This antibody Fv is designed against a long-chain fatty acid--CoA ligase from Halobacteriales, an enzyme of the family that activates fatty acids by joining them to coenzyme A. The sequence used may be only one domain of it.

Target: MMNVGGENVYPAEVESLLSAHPSVRDVCVISLPHSIKGAAPVALVIADETSEEEIKQFALNNGPAYAHPRRVLFVPTLPLSGTGKIDRLAAKDIALQHFPDPL

Starting design: VH: EVQLVESGGGLIQPGGSLRLSCAASGLTVSSYAMHWVRQAPGKGLEWVSVLFANGITFYADSVKGRFTISRNNSKNTLYLQMNSLRAEDTAIYYCARLYELGLDSWGQGTLVTVSS VL: DIQMTQSPSSVSASVGDRVTITCRASQGIDDILAWYQQKPGKAPQLLIYAADNLESGVPPRFSGSGSGTDFTLTITSLQPEDFASYYCQQFGDIENKTFGGGTKVEIK

Predicted complex (target, then binder):
């Protein structure tokens, strides 16, 4: 769970929403620092032929605006833990390297 | 080019029913959150309803239970079914599309007048 | 429901003046707020989305700021064509997308 401008956002619910997009093969949602909101959702996405703008708009069209990812990073693979589950801490580190400044 | 054209407004008695249409071109209605917004003569804007792309709907309290938002995807048209109309429903009704956290496209509006 | 309190309800100003319009949300809405301009007899037009992003084709004398509960639309050098009504709208509430009460800008 992350808090976005006073609203609770659950990464799994945003992941479920984005997984419905026909071009999205896999997704991991993490929180990054935001200069105003404290935190904001960011999506790491494995997808075919789409754009950051299309993914963000899909979220806005199908769910609450406060939960939409503020940034989308397209990745070839998602990091896995020793158990084979998505490693959210590693995913956050990847996103911070790409977006080092607060959102 | 996005165009939204409302129709179906007119004069109706209290308690009557009316269906508004919003024909769209340059966008696919089923792909966006689509809204109805109204404006009583000389008054401000009032949000009425939204239909999300996934089919979920919400309504302002003032119209809940009386109005139904819907669409026909093959006609690329948004609808507002208005039942049990009241004098306070008198307004210009606009349809609009949500894009990037704003209603970026609006129709010209259609007037609904509810009076005896 | 989230209520939007918009002020002032009207303002009279001269060409070249700076005009400031405010909206206050009854609850935090992040930056999920839009500003619209409406000229008499016309549909509203989007000016600002996501609190501070200028819509394409909108003159740079318009700007938006704020987050959370307090938001501002600023016109830095009022022009004759800016005579209009202005509205904010929030999308932060999942169920209701309420507008502010509006501000009529009159040019002296």
């Amino acid at each position: 769970m992350m808090n976005v401008g006073g609203e609770n956002v659950y990464p799994a619910e945003v992941e479920s929403l984005l997984s419905a997009h026909p071009s999205v093969r896999d997704v991991c949602v993490i929180s990054l620092p935001h200069s105003i909101k404290g935190a904001a959702p960011v999506a790491l996405v494995i997808a075919d032929e789409t754009s950051e703008e299309e993914i963000k708009q899909f979220a806005l069209n199908n769910g609450p605006a406060y939960a939409h990812p503020r940034r989308v990073l397209f990745v070839p693979t998602l990091p896995l833990s020793g158990t084979g589950k998505i490693d959210r801490l590693a995913a956050k580190d990847i996103a911070l390297q790409h977006f080092p400044d607060p959102l | 080019e996005v165009q939204l054209v409302e129709s179906g407004g007119g004069l109706i008695q209290p308690g009557g029913s009316l269906r508004l249409s919003c024909a769209a071109s340059g966008l696919t209605v089923s792909s966006y959150a689509m809204h109805w917004v109204r404006q009583a003569p000389g008054k401000g804007l009032e949000w009425v309803s939204v239909l999300f792309a996934n089919g979920i709907t919400f309504y302002a309290d003032s119209v809940k239970g009386r109005f139904t938002i819907s669409r026909n995807n093959s006609k690329n048209t948004l609808y507002l079914q208005m039942n049990s109309l009241r004098a306070e429903d008198t307004a210009i009704y606009y349809c609009a599309r949500l894009y990037e956290l704003g209603l970026d496209s609006w129709g010209q509006g259609t007037l609904v007048t509810v009076s005896s | 429901d989230i209520q939007m309190t918009q002020s002032p309800s009207s303002v009279s100003a001269s060409v070249g003046d700076r005009v400031t319009i405010t909206c206050r949300a009854s609850q935090g809405i992040d930056d999920i707020l839009a500003w619209y301009q409406q000229k008499p007899g016309k549909a509203p037009q989007l000016l600002i989305y996501a609190a501070d992003n200028l819509e394409s084709g909108v003159p740079p004398r318009f700007s938006g700021s704020g987050s959370g509960t307090d938001f501002t639309l600023t016109i830095t050098s009022l022009q004759p064509e800016d005579f209009a009504s202005y509205y904010c709208q929030q999308f932060g509430d999942i169920e209701n997308k309420t507008f502010g009460g509006g501000t009529k800008v009159e040019i002296k």

The structures here, and every effect on binding, come from a prediction model; nothing has been tested in a laboratory. Residues are counted sequentially along each chain. H: marks the binder's heavy chain, L: its light chain, and residues without a prefix belong to the target.

In the starting model, the heavy chain sits over a target helix. H:S31 and H:A33 in CDR-H1 make backbone H-bonds to N61, beside H:Y32, which also touches N61. In CDR-H2, H:F52 and H:N54 cover N61 and N62, while H:A53 pairs backbone to backbone with N61. CDR-H3 reaches Q57 and L60. The light chain covers the neighboring loops and the end of the helix: L:D30 and L:D31 face the basic residues K37 and R70, L:I32 lies against A65 and Y66, L:S67 meets I36, and L:I94 meets P64.

## Candidate 1: H:E100N

This mutation swaps an acid for a neutral amide in CDR-H3, near Q57. Predicted affinity is essentially unchanged, so the starting design remains the best design so far. H:E100 holds Q57 through its backbone, and H:N100 keeps that bond. That probably explains the tolerance: the side chain is not what makes the contact. Nearby, H:Y99 gains an H-bond to E53 and H:Y32 loses its contact with N61, with no net effect.

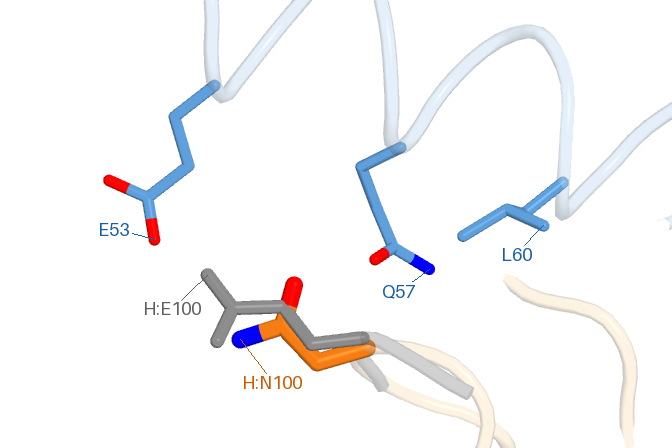
H:E100N beside target residues E53, Q57 and L60; in all close-ups the old side chain is gray, the new one orange and the target blue. These views use one predicted model apiece and draw its polar contacts as dashes; the text follows the consensus of the predictions, so the two can differ.

## Candidate 2: H:A53S

The mutation adds a hydroxyl to a small CDR-H2 residue lying against N61. The candidate underperforms in silico and is not kept. H:A53 touches N61 and shares a backbone-backbone H-bond with it; the model does not place H:S53 reliably enough to show either contact. Even a small, polar addition may be unwelcome in so close a spot.

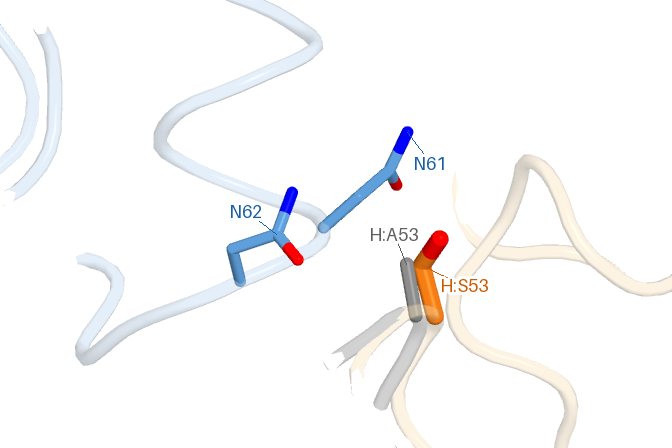
H:A53S with target residues N61 and N62.

## Candidate 3: L:D31E

Here an acid in CDR-L1 becomes a longer acid. It is predicted neither to boost nor to diminish binding, and the best design so far stays as it was. L:D31 forms a salt bridge with K37; L:E31 bridges both K37 and R70. The negative charge is preserved, which fits the flat result, though the additional bridge brings no visible benefit. The H:Y32 contact with N61 disappears again, also without apparent cost.

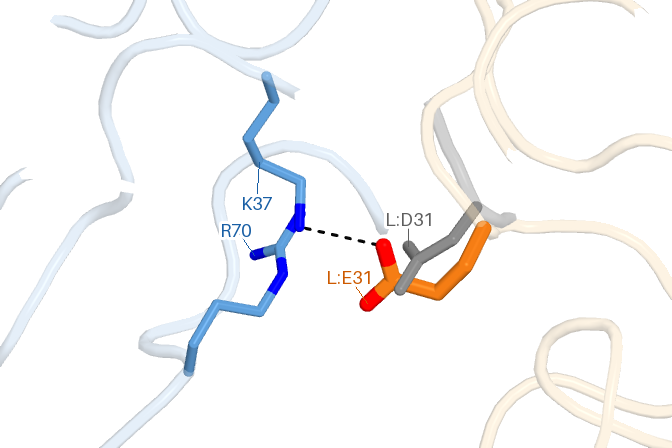
L:D31E with target residues K37 and R70.

## Candidate 4: L:D31Y

The same position now receives a large aromatic in place of the acid. In silico it performs on a par with the best design so far, which is retained. The salt bridge to K37 gives way to an H-bond and packing against R70. L:D30 loses its own bridge to K37 but is still an acid beside the basic patch, which may be why losing one charge is tolerated. Elsewhere, H:F52 gains contact with G63 and H:Y32 loses N61.

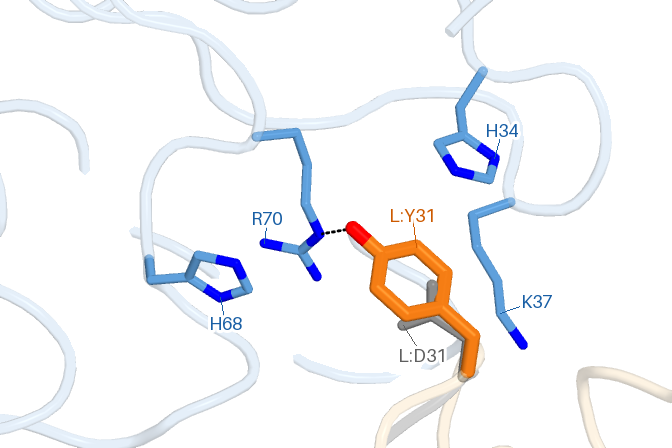
L:D31Y with target residues H34, K37, H68 and R70.

## Candidate 5: L:G92F

In CDR-L3, a glycine with no side chain becomes phenylalanine. Predicted affinity is higher, and this mutation is carried forward. L:G92 makes only marginal contact with Y66, whereas L:F92 lies against both E7 and Y66. The likely gain is aromatic surface against Y66 where there had been almost none. L:D31 also picks up a salt bridge with R70.

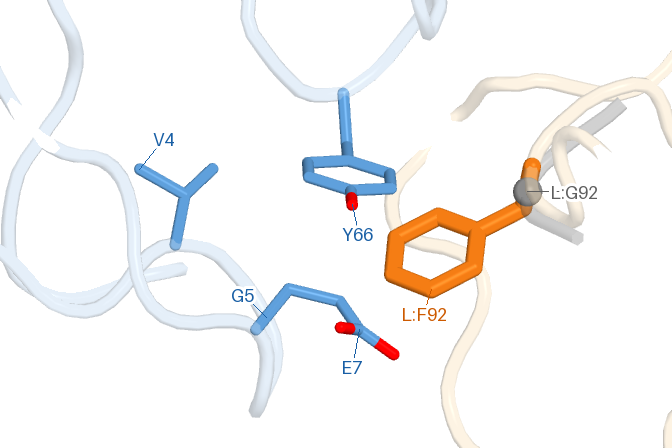
L:G92F with target residues V4, G5, E7 and Y66.

## Candidate 6: L:I94V

This trims one carbon from a CDR-L3 side chain resting on P64. The computed binding barely moves, and L:I94 stays. Valine keeps the contact with P64, as might be expected of a slightly smaller hydrophobic residue. The salt bridge between L:D30 and K37 is lost, yet the prediction shows no penalty.

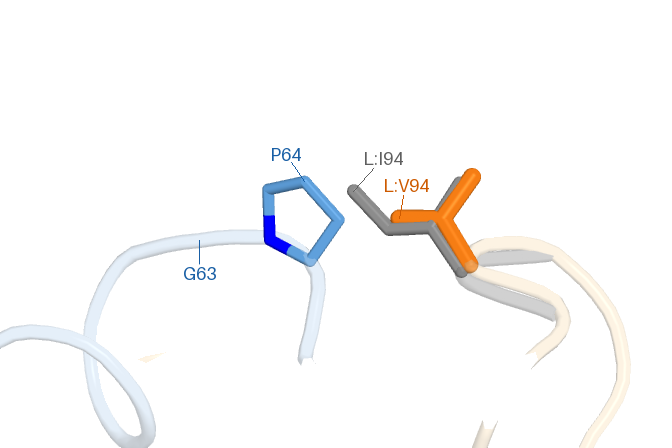
L:I94V with target residues G63 and P64.

## Candidate 7: H:L98F

A CDR-H3 leucine becomes a larger, aromatic phenylalanine. The candidate outperforms the best design so far in silico and replaces it. Both residues make a backbone H-bond to Q57, but only H:F98 also packs against L60. The added hydrophobic contact is a plausible source of the improvement.

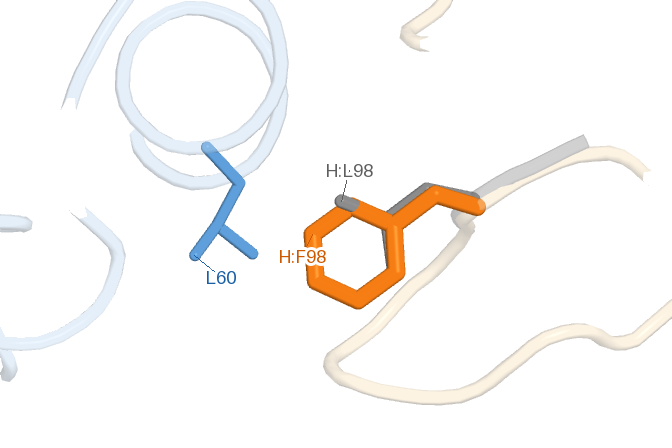
H:L98F with target residue L60.

## Candidate 8: L:I32T

In CDR-L1, the isoleucine against A65 and Y66 becomes a smaller, more polar threonine. The mutation is predicted to diminish binding strongly, and it is dropped. L:T32 keeps only a faint contact with A65 and loses Y66, while the L:D31 salt bridge with R70 also vanishes. Losing hydrophobic surface here probably accounts for much of the drop.

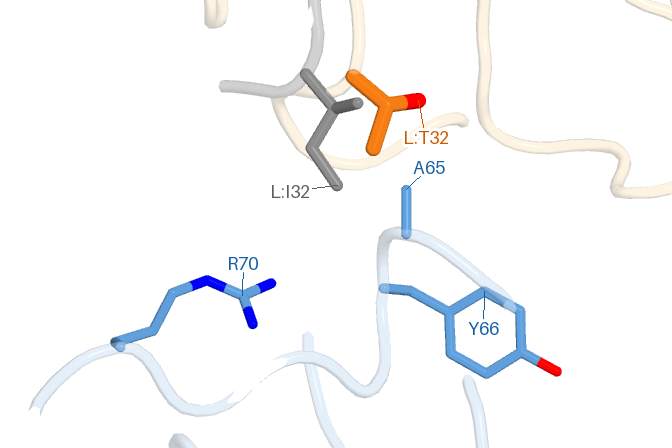
L:I32T with target residues A65, Y66 and R70.

## Candidate 9: H:F52G/L:D31P

Two mutations arrive together: H:F52G removes an aromatic side chain over N61 and N62, and L:D31P replaces an acid that bridges R70. Predicted affinity is much lower, so neither is kept. Neither new residue is placed reliably by the model, and the contacts of both originals are missing. The loss could come from either change or both; this pair alone cannot separate them.

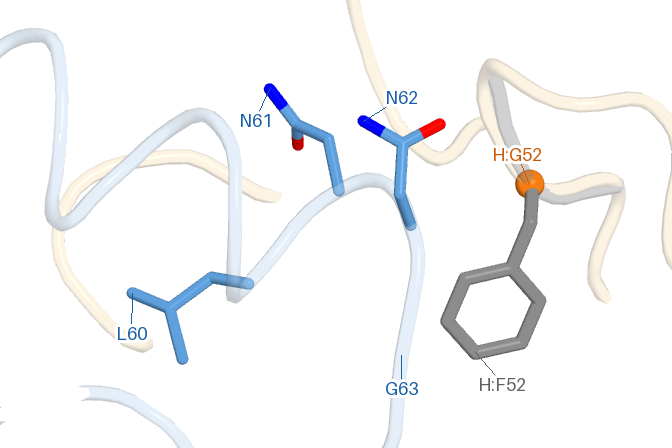
H:F52G, laid onto the earlier design's pose, with target residues L60, N61, N62 and G63.

## Candidate 10: H:Y32S/L:I94S

Again two sites change, each to a small polar serine: H:Y32 sits by N61 in CDR-H1, and L:I94 by P64 in CDR-L3. Together they are predicted to boost binding, and both are carried forward. The contacts do not readily explain why, since both serines touch the target less than the residues they replace. The one visible gain is H:L101 reaching H68. How the benefit divides between the mutations is unknown.

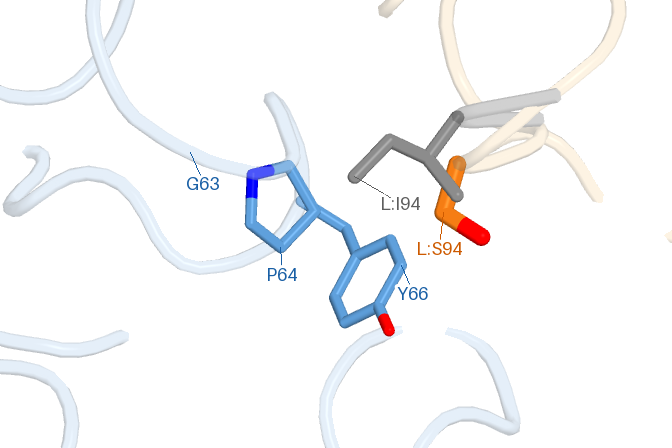
L:I94S with target residues G63, P64 and Y66.

## Candidate 11: L:I32F

L:I32 now becomes a bulkier aromatic. Predicted affinity is lower, and isoleucine is retained. Phenylalanine holds A65 and Y66 and adds H68 and R70, so a count of neighbors would mislead here. Perhaps the larger ring fits this space less comfortably, but the contacts themselves show no loss.

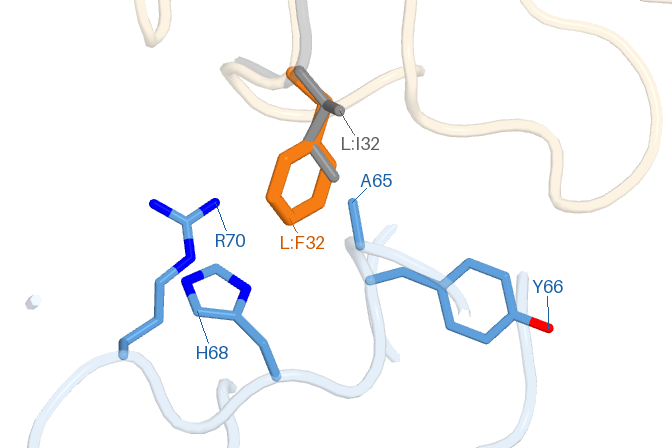
L:I32F with target residues A65, Y66, H68 and R70.

## Candidate 12: H:F98D

The phenylalanine in CDR-H3 is exchanged for a small, charged aspartate. This underperforms by a wide margin in silico and is rejected. The backbone H-bond to Q57 and the packing against L60 both go. H:A33 loses its bond to N61, H:L101 loses H68, and L:S67 loses I36. A charge is a poor substitute for a hydrophobic side chain facing a leucine, which likely contributes.

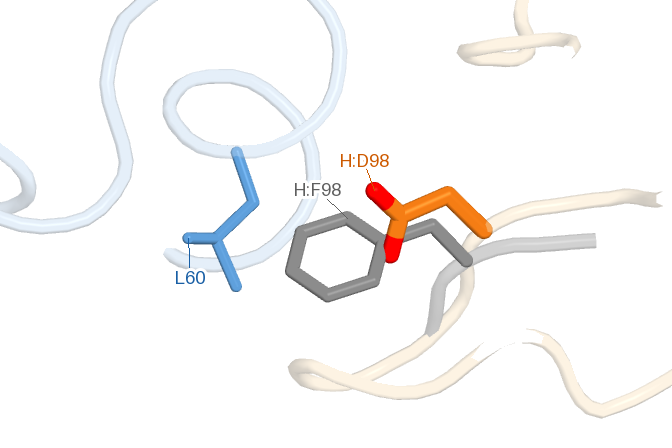
H:F98D with target residue L60.

## Candidate 13: H:Y99D

One position along, aspartate replaces the tyrosine that covers Q57. It is predicted to weaken binding greatly, and the tyrosine stays. H:D99 has only slight contact with Q57, and L:S67 again loses I36. The short acid probably cannot supply the broad surface that tyrosine offers.

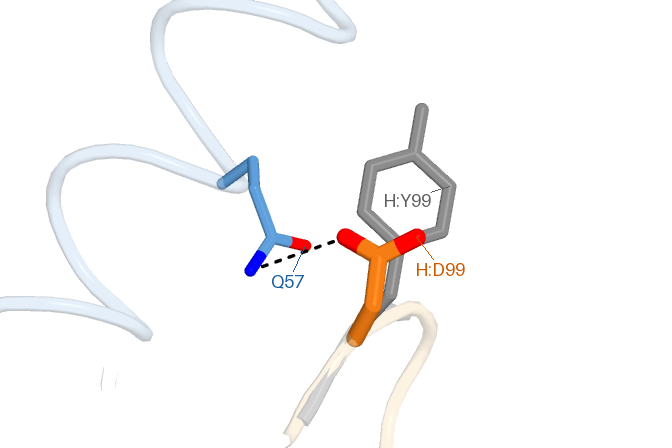
H:Y99D with target residue Q57.

## Candidate 14: H:F52G

This time the CDR-H2 glycine is tried without a partner. Binding is again predicted to fall far below the best design so far, which is unchanged. H:F52 covers N61 and N62; H:G52 leaves a trace of contact with N61. Removing the aromatic side chain is therefore enough for a large predicted loss, although how much L:D31P added to the earlier pair remains open.

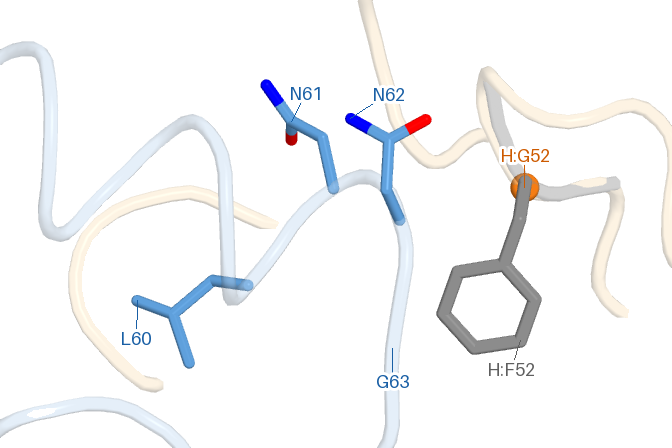
H:F52G with target residues L60, N61, N62 and G63.

## Candidate 15: H:N54D

An amide in CDR-H2 becomes an acid of nearly the same size. Predicted affinity is lower, and H:N54 is kept. The backbone H-bond to N62 survives, but the side chain's own H-bond to the N62 backbone is lost, as is its packing there. The amide seems to suit this spot better than a negative charge.

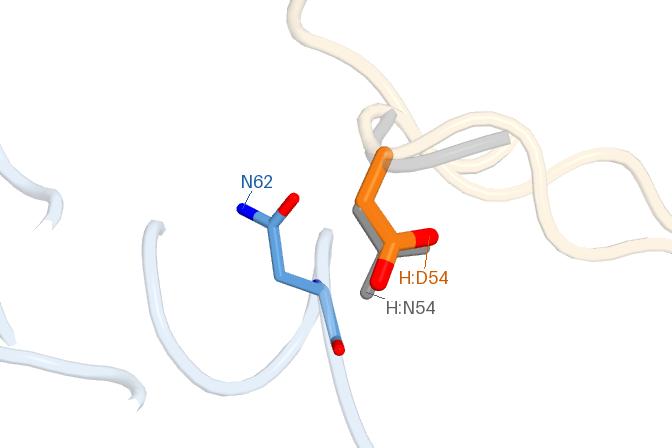
H:N54D with target residue N62.

## Candidate 16: L:I32L/L:F92L

Both light-chain hydrophobic residues near Y66 become leucine. The pair underperforms in silico and goes no further. L:L32 still touches A65 and Y66; L:L92 keeps E7 and Y66 but loses G5. H:F52 gains G63 without rescuing the result. Less aromatic surface at L:92 may matter, but the two effects cannot be told apart.

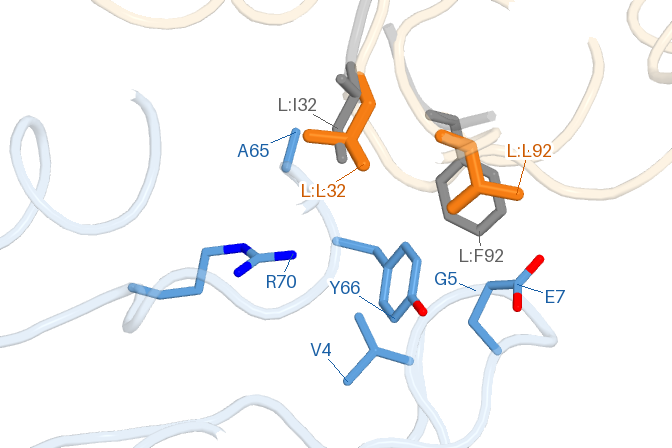
L:I32L and L:F92L with target residues V4, G5, E7, A65, Y66 and R70.

## Candidate 17: L:D30F

In CDR-L1, an acid that bridges K37 and R70 becomes a large hydrophobic aromatic. The mutation is predicted to boost binding and is carried forward. The salt bridges disappear, but L:F30 nestles among V4, G5, H34 and I36, and L:D31 now touches I36. The new hydrophobic contacts appear to be worth more than the lost charge pairing.

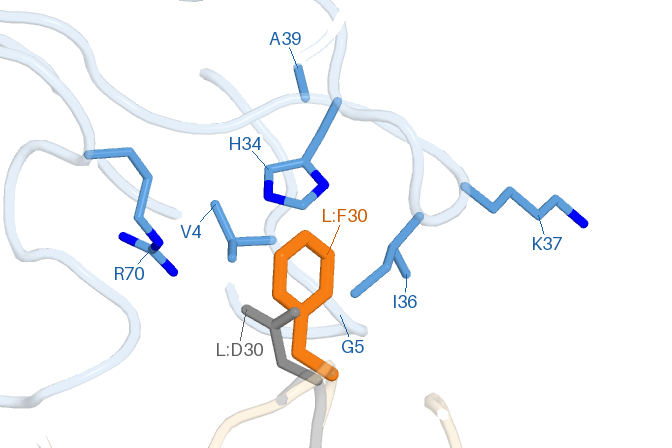
L:D30F with target residues V4, G5, H34, I36, K37, A39 and R70.

## Candidate 18: L:D31N

Beside the new phenylalanine, the remaining acid becomes its neutral amide. Predicted affinity is far lower, and L:D31 stays. Both residues touch I36, so the listed contacts do not explain the drop. One possibility is charge: with L:D30 gone, L:D31 is the acid left near K37 and R70.

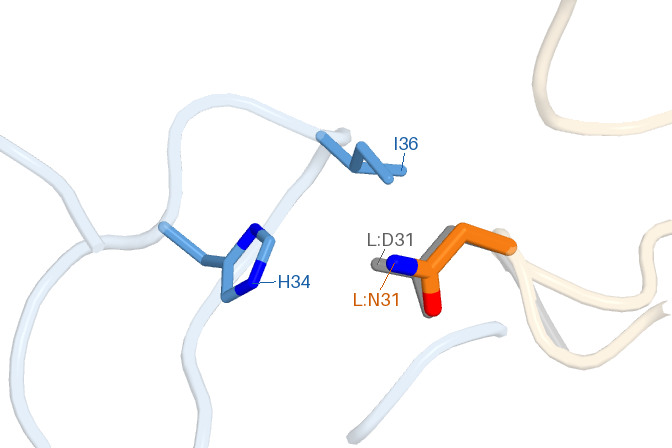
L:D31N with target residues H34 and I36.

## The resulting design

The best design overall is the one reached with L:D30F. It carries H:Y32S, H:L98F, L:D30F, L:G92F and L:I94S, and its predicted affinity is far higher than that of the starting design.

Final design: VH: EVQLVESGGGLIQPGGSLRLSCAASGLTVSSSAMHWVRQAPGKGLEWVSVLFANGITFYADSVKGRFTISRNNSKNTLYLQMNSLRAEDTAIYYCARFYELGLDSWGQGTLVTVSS VL: DIQMTQSPSSVSASVGDRVTITCRASQGIFDILAWYQQKPGKAPQLLIYAADNLESGVPPRFSGSGSGTDFTLTITSLQPEDFASYYCQQFFDSENKTFGGGTKVEIK

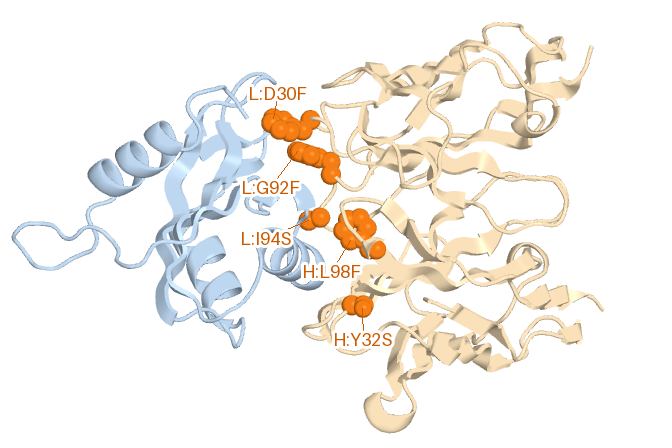
The whole final complex, with the target pale blue, the binder pale orange and the side chains that differ from the start shown as orange spheres.

## What this target wants from a binder

Over the helix, the predictions favor an aromatic at H:52, a small alanine at H:53 and an amide at H:54, facing N61 and N62. In CDR-H3 they favor phenylalanine at H:98 against L60 and tyrosine at H:99 over Q57; aspartate is heavily penalized at both. H:100 is more forgiving, since its contact runs through the backbone.

On the light chain, they favor aromatics at L:30, toward V4, G5, H34 and I36, and at L:92, toward E7 and Y66. Isoleucine is the best residue tried at L:32: threonine and phenylalanine both do worse, while leucine was tried only alongside another change. At L:31, glutamate and tyrosine were tolerated while L:D30 was present, but once L:F30 is in place the predictions favor keeping the aspartate.

Serines at H:32 and L:94 are favored as a pair, for reasons that remain unclear. The main things to avoid are stripping hydrophobic or aromatic surface from the central positions, putting acids where the binder faces L60, Q57 or N62, and assuming that more contacts always mean a better prediction.